# Mutating a minibinder against an archaeal CBS domain protein

The target was a CBS domain-containing protein from the TACK group of archaea.

Target sequence, possibly one domain of the full protein: MALIPESEDELEDLKIRVSEVMTPNLISVEPSVSVADVAETMDRHGIGSVLVRKDEKIIGIITERDIIKRCVAKIRDRLPREVKAEEIMTRDLITISGDSDIFEAAKMMSEYDIRRLIVVNSSGKPIGIISMKDILREAPHIWFILSERLRMAKSPRGALSLI

Starting minibinder, 76 residues long: SIVAEILEAIVILLKPPYFFLGMDPDDDAALRRAESLLENGEFDEDDEEDFELVEMLLERGMSKQQEAMEVIRNSQ

This is the structural model for those sequences.
């Protein structure tokens, strides 16, 4: 059934919200756990990044790349089990609302030259992570939505000529 | 405007890191034209050439997305 939208509110329904695409589970570790424990957590959950949480607050993020370049390659006098997560984590977290349009997430990732955003709800509570990979996975759906939005924006002027 | 928002989304998607297939020079010139119109606030959805730019970039993006999906499918 293909109904033509009657208003701009129906056109707004053709957006993809960040919360619809994000990874909703927030795997986190305490700041004092070892980098070895961080790596084990990544392996066990099949994920490439984990959050660092202290007192219910996200204070950092660690990626597989961070483990390689900041621990294994850089710290040569200690084993990964002797290095704390907080020593290698990235502290400058950038957030986006789960209600934001996915295009705002893509724009922010480009502007800040980052590959992931922390997704928050209306009260600022973390509810997930959206990544570049998530956006790429949704690309066919995104292009379809854009195509439908353009068709509907064109419809008031050209609909009769197509019949 | 809704059409300007669509163009902005197209521009985002046709640039790294979301676009990994190569663009030919004509497509790249069209993308830069679109960026200029958006940045300067000069995009006019009632201008035939501006509207055609949106339609052309959308069609190229959808075509490139289909090509990308075939590459991924064939690599499995």
């Amino acid at each position: 059934m293909a109904l033509i939208p009657e208003s701009e509110d129906e056109l707004e329904d053709l957006k993809i919200r960040v919360s619809e695409v994000m990874t909703p589970n927030l795997i986190s570790v305490e700041p004092s756990v070892s980098v070895a424990d961080v790596a084990e957590t990544m392996d066990r959950h099949g994920i490439g990044s984990v959050l660092v949480r202290k007192d219910e607050k996200i204070i950092g993020i660690i990626t597989e790349r961070d483990i390689i370049k900041r621990c294994v390659a850089k710290i040569r006098d200690r084993l990964p089990r002797e290095v704390k997560a907080e020593e290698i984590m990235t502290r400058d977290l950038i957030t986006i609302s789960g209600d934001s349009d996915i295009f705002e997430a893509a724009k922010m990732m480009s502007e800040y030259d980052i590959r992931r955003l922390i997704v928050v709800n209306s009260s600022g509570k973390p509810i997930g992570i959206i990544s570049m990979k998530d956006i790429l996975r949704e690309a066919p759906h995104i292009w379809f939505i854009l195509s439908e939005r353009l068709r509907m924006a064109k419809s008031p002027r050209g609909a009769l000529s197509l019949i | 405007s809704i059409v300007a928002e669509i163009l902005e989304a197209i521009v985002i998607l046709l640039k790294p890191p979301y676009f990994f297939l190569g663009m030919d020079p004509d497509d790249d010139a069209a993308l830069r034209r679109a960026e200029s119109l958006l940045e300067n606030g000069e995009f006019d959805e009632d201008d035939e050439e501006d509207f055609e730019l949106v339609e052309m970039l959308l069609e190229r993006g959808m075509s490139k997305q289909q090509e990308a999906m075939e590459v991924i499918r064939n690599s499995q």

The site was a largely helical, hydrophobic surface. Target residues Phe103, Trp143, Leu146 and Leu150 formed its middle, with Ala106, Met132, Ile135 and Leu136 toward one end and Lys154 toward the other. The binder laid its first and third helices against it. All structures and effects on binding described here were computed, and none was measured.

1. The first candidate carried G61F in the binder's third helix, where Gly61 only grazed target Trp143. The predicted effect on binding was severely detrimental, and the starting design remained the running best. The mutant could not be placed reliably on the target, so it offered no contacts to interpret. Glycine has no side chain, and there may have been no room for a phenyl ring so near Trp143.

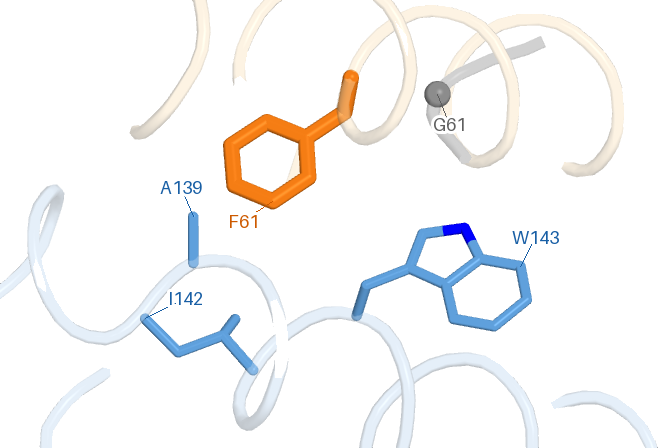
G61F with target Ala139, Ile142 and Trp143, showing the old residue in gray, the new side chain in orange and the target's residues in blue. The close-ups each come from a single predicted structure, whose polar contacts are dashed; the discussion ignores those that don't recur across predictions.

2. P17L replaced a first-helix proline that rested against target Met132. With this mutation, the binder was predicted to hold the target more firmly, and the candidate became the running best. The pose shifted, and Leu17 lay against target Leu136 and Trp143. Binder Pro16 reached target Ala106, binder Phe20 met Met132, and binder Gln65 hydrogen-bonded to the backbone of Leu136. In exchange, binder Glu8 lost its salt bridge to target Lys107, while binder Ile12 and Leu14 left Ala106 and Trp143, respectively. Leucine reaches farther than proline and frees the backbone, so both hydrophobic packing and the reseating may have contributed.

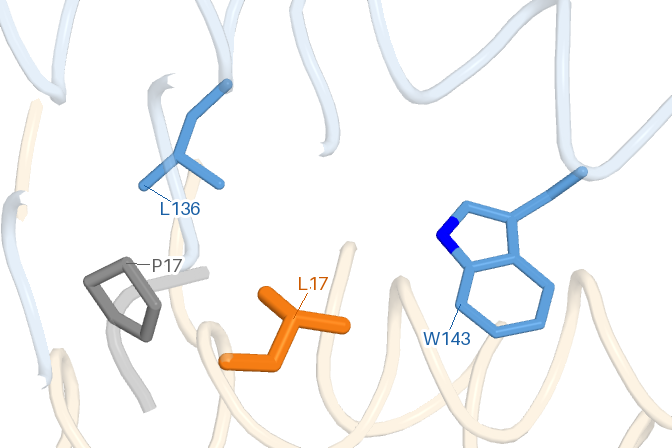
P17L with target Leu136 and Trp143, the old binder laid onto the new pose.

3. Near the start of the first helix, binder Ile2 touched target Glu10 and Leu11. The change was I2F, and the modelled hold was neither tighter nor looser, so it was not kept. Phe2 leaned on target Arg149 instead, apparently trading one peripheral contact for another of similar worth.

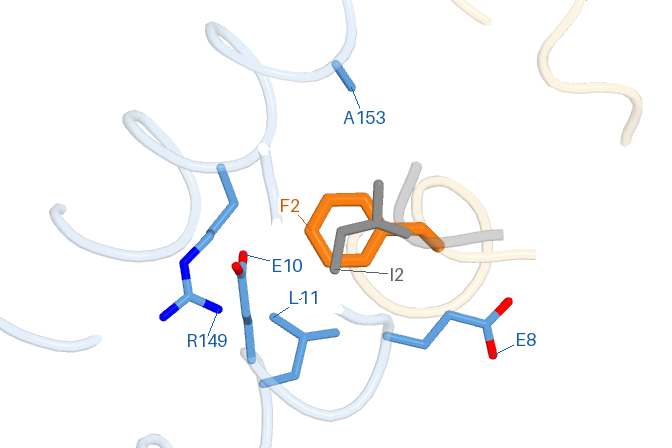
I2F with target Glu10, Leu11 and Arg149.

4. E55W replaced a third-helix glutamate that formed a salt bridge with target Lys154. The computed interaction was essentially undisturbed, and the running best stood. Trp55 lay against target Leu150 and Arg151, and the broad indole surface may have roughly repaid the lost charge pair.

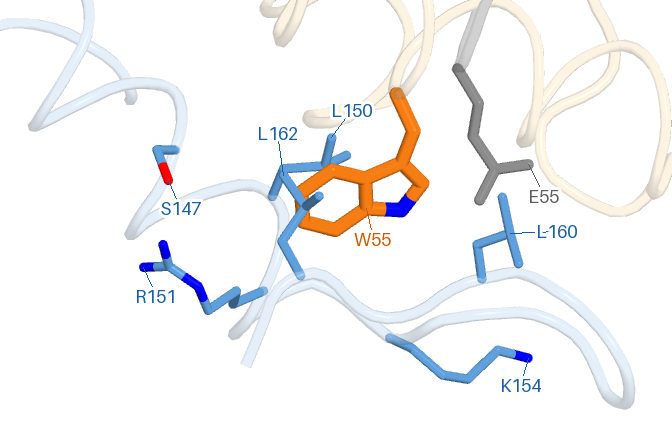
E55W with target Leu150, Arg151 and Lys154.

5. Q76D altered the binder's last residue, a loop glutamine that just brushed target Arg137. The mutant's predicted binding was preserved, and Gln76 stayed. Asp76 did form a salt bridge with Arg137, but a charge pair at a mobile chain end competes with water and probably added little.

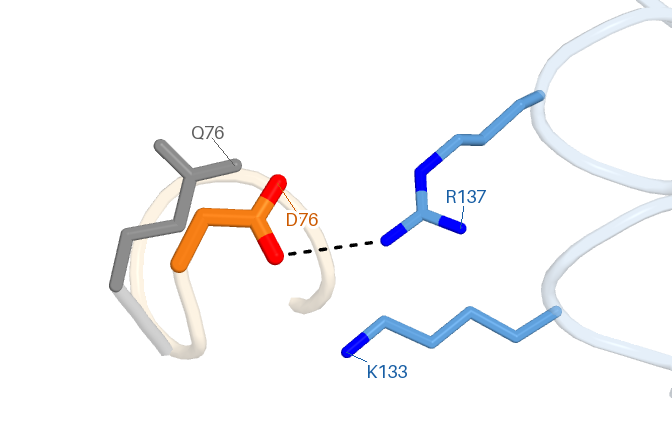
Q76D with target Lys133 and Arg137, the old binder laid onto the new pose.

6. A29P fell in the binder's second helix, where Ala29 had no lasting contact with the target. It left the expected affinity about as it was and was set aside. Pro29 also stayed clear of the target. Proline often disrupts helices, but any disturbance here seemed not to reach the interface.

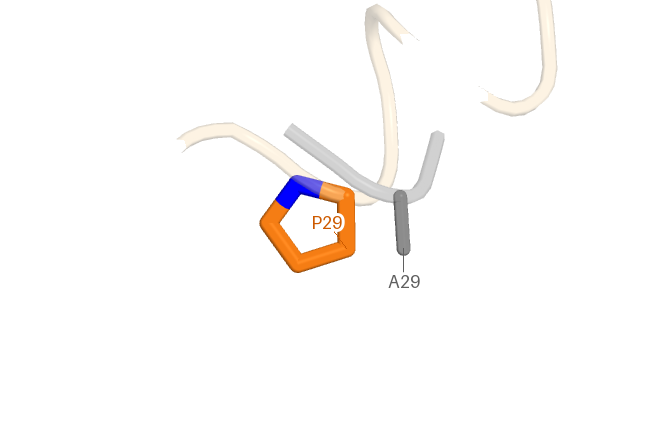
A29P, with no target residue close enough to be drawn.

7. I72W enlarged a residue late in the third helix that sat against target Lys133 and Leu136. The predicted effect on binding was neutral, and Ile72 was retained. Trp72 kept only the Lys133 contact, and binder Ser75 lost its hydrogen bond to that lysine. This end of the helix appeared to tolerate small losses and gain nothing from the added bulk.

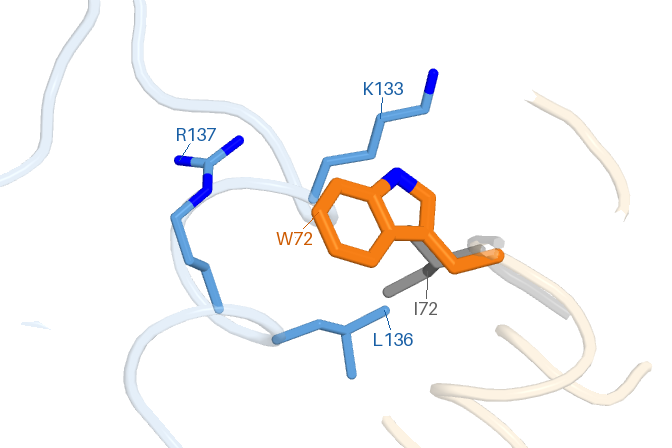
I72W with target Lys133, Leu136 and Arg137.

8. E55D shortened the binder glutamate paired with target Lys154. With aspartate there, the modelled binder held the target about as firmly, and the running best was unchanged. Asp55 maintained the salt bridge, while binder Ile72 slipped off target Lys133. Since tryptophan had served equally well, neither the length nor the charge of this side chain seemed critical.

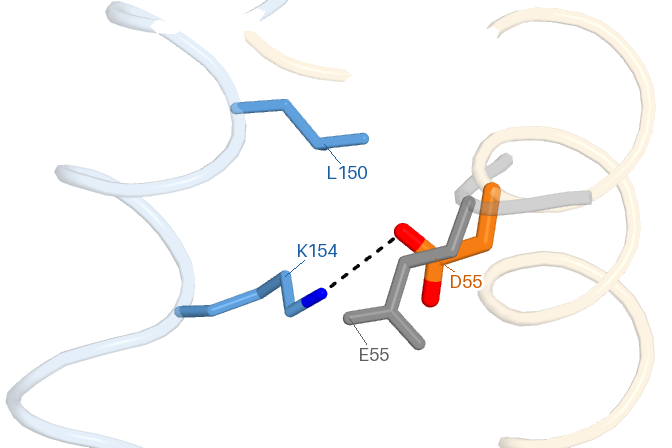
E55D with target Leu150 and Lys154.

9. I2V trimmed one carbon from the binder isoleucine beside target Glu10 and Leu11. The computed grip neither tightened nor loosened appreciably, and the mutation was dropped. Val2 made no persistent target contact, which suggested that the isoleucine's contacts had been worth little.

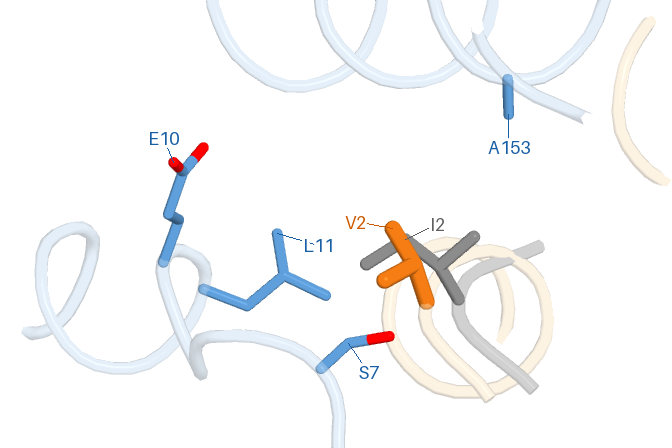
I2V with target Ser7, Glu10 and Leu11.

10. I2K put a positive charge in place of the same isoleucine, next to target Glu10 and Leu11. The interaction was predicted to be undisturbed, so Ile2 stayed. Lys2 found no stable partner, although binder Met62 gained a contact with target Ser147 elsewhere. Having Glu10 nearby did not ensure a salt bridge, perhaps because the flexible lysine was well solvated.

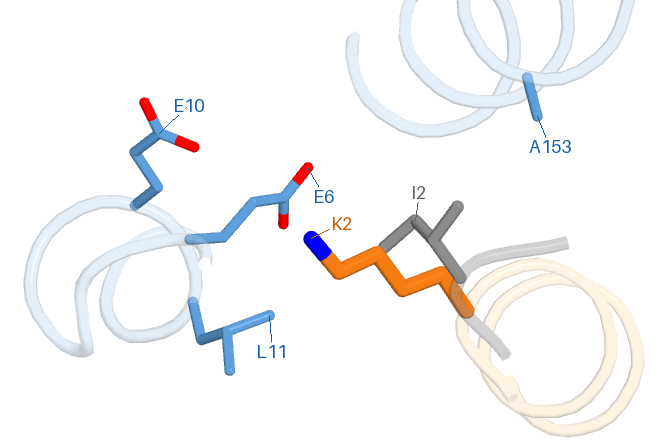
I2K with target Glu6, Glu10 and Leu11.

11. I2N swapped that isoleucine, with its contacts to target Glu10 and Leu11, for a small polar amide. This mutant's computed binding was preserved, and it was not carried forward. Asn2 merely skimmed Glu10. With aromatic, aliphatic, charged and polar replacements all faring alike, binder position 2 probably bore little of the load.

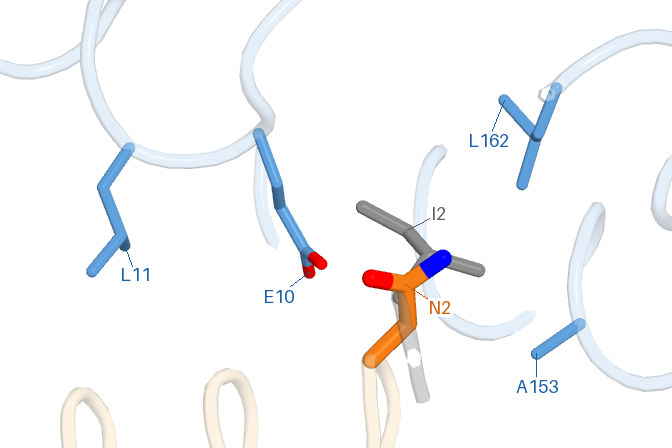
I2N with target Glu10, Leu11 and Ala153.

12. Q65N shortened a third-helix glutamine that touched target Ala139, Pro140 and Trp143 and hydrogen-bonded to both Trp143 and the Leu136 backbone. The mutation left predicted affinity much the same, and Gln65 was retained. Asn65 kept only the packing and hydrogen bond with Trp143. Binder Met69 also lost target Pro140, while binder Asp46 gained a salt bridge to target Arg157. Either the Trp143 contacts were the ones that mattered, or the new charge pair offset the losses.

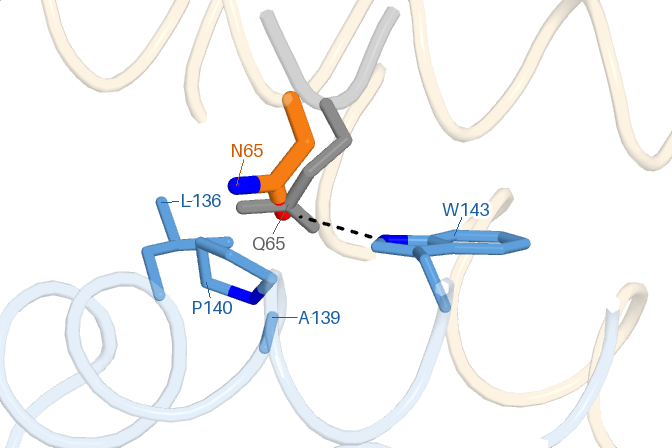
Q65N with target Leu136, Ala139, Pro140 and Trp143.

13. I12V shrank a first-helix residue lying against target Phe103. Its modelled effect on binding was neutral, leaving the running best in place. Val12 still reached Phe103, although binder Ile72 lost touch with target Lys133. The smaller branched side chain presumably covered enough of the ring.

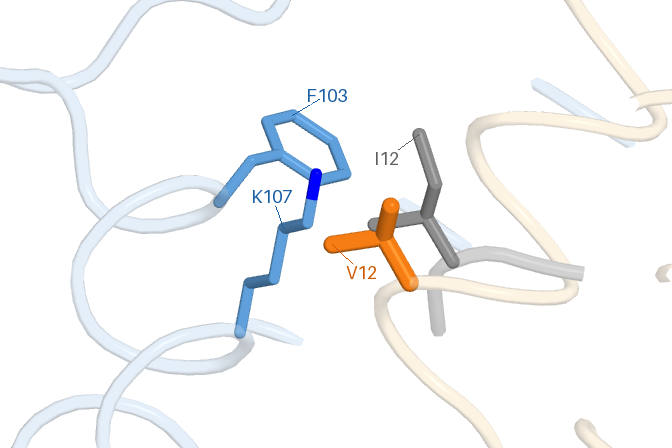
I12V with target Phe103 and Lys107.

14. F19N replaced a first-helix phenylalanine that had no consistent target contact. With it, the binder was expected to hold the target more firmly, and this candidate, which also carried P17L, became the running best. Asn19 hydrogen-bonded to target Arg115 through both backbone and side chain, and touched target Met132. Binder Ile12, Leu14 and Lys15 gained contacts with target Lys107, Trp143 and Ser110, respectively. Meanwhile binder Pro16 left target Ala106, binder Phe20 left Met132, and binder Ser75 lost its hydrogen bond to target Lys133. A small amide likely suited this polar rim better than an unengaged aromatic ring.

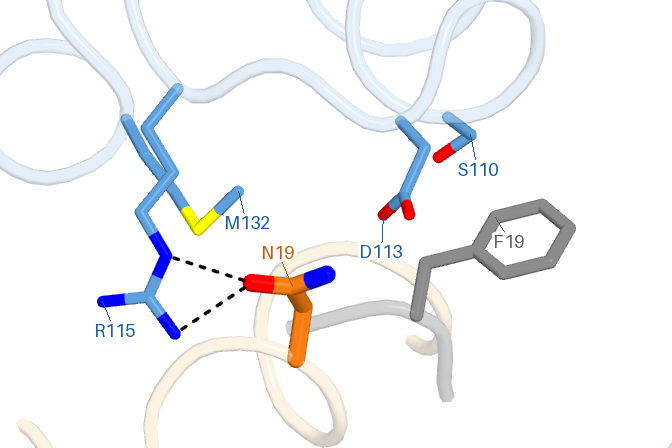
F19N with target Ser110, Asp113, Arg115 and Met132.

15. In the new running best, Pro16 of the first helix touched target Met132. The change was P16F, and the predicted hold was tighter, making this candidate the running best. Phe16 nestled among target Ala106, Met132, Ile135 and Leu136. Binder Asn19 gained a hydrogen bond to target Ser110, binder Phe20 returned to Met132, and binder Ala68 reached Leu136. Binder Leu14, Lys15 and Leu17 gave up target Trp143, Ser110 and Leu136, respectively. The phenyl ring probably filled a hydrophobic pocket that proline was too compact to occupy.

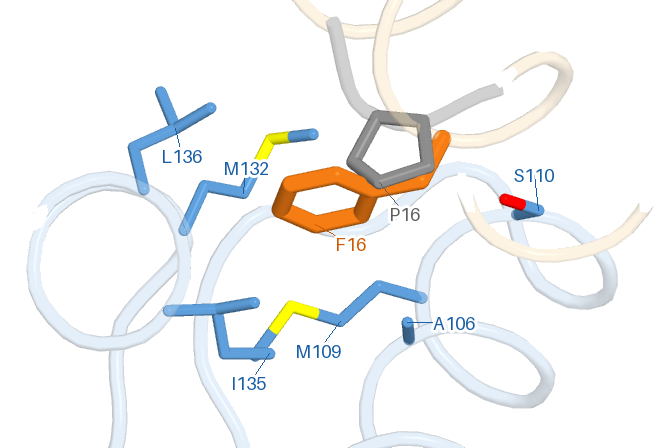
P16F with target Ala106, Met132, Ile135 and Leu136.

16. V54A pared down a third-helix valine that rested on target Leu150. The computed interaction was largely undisturbed, and the mutation was not adopted. Ala54 still touched Leu150. Binder Phe51 and Glu55 picked up target Ala153 and Leu150, respectively, while binder Ile6 lost target Leu146. Neighboring side chains may have made up for the missing bulk.

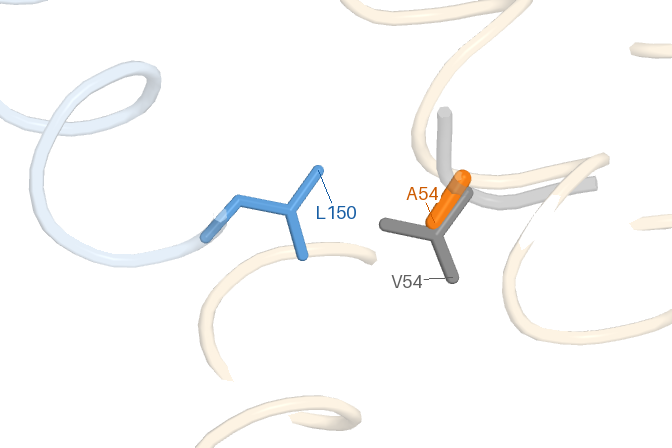
V54A with target Leu150.

The overall best was candidate 15, which combined P16F, P17L and F19N. It was predicted to bind far better than the starting design, and its interface was modelled with confidence.

Final sequence: SIVAEILEAIVILLKFLYNFLGMDPDDDAALRRAESLLENGEFDEDDEEDFELVEMLLERGMSKQQEAMEVIRNSQ

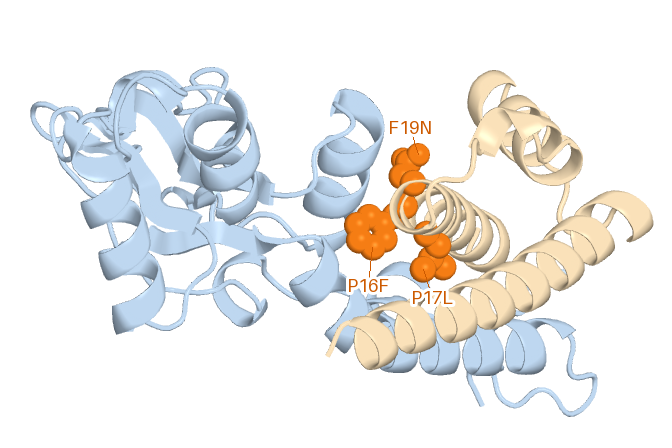
The whole final complex, with the target in pale blue, the binder in pale orange and the side chains changed by P16F, P17L and F19N as orange spheres.

For this target, the predictions favored hydrophobic coverage with a polar residue at the rim, and the gains all came from mutations in one stretch of the first helix. They favored an aromatic ring at binder position 16 for the target's Ala106, Met132, Ile135 and Leu136 pocket, an aliphatic side chain at 17 against target Trp143, and a small hydrogen-bonding residue at 19 near target Ser110 and Arg115. In the final model, Asn19's partner was Ser110. Each gain built on the previous one, so the later mutations might not act the same way alone.

The rest of the interface was mostly nonpolar and largely untested by mutation. Binder Ile10, Leu13, Leu58 and Met62 surrounded target Trp143, with a hydrogen-bonding amide at binder position 65. Binder Ala9 and Ile12 covered target Phe103, binder Ile6, Phe51 and Val54 covered target Leu150, and binder Phe20, Ala68 and Ile72 met target Leu136.

The predictions were indifferent to the replacements tried at binder positions 2, 29, 55, 72 and 76, and tolerated shorter side chains of the same kind at 12, 54 and 65. They favored replacing the prolines at 16 and 17, and avoiding a bulky ring at position 61, where the binder passed close to target Trp143.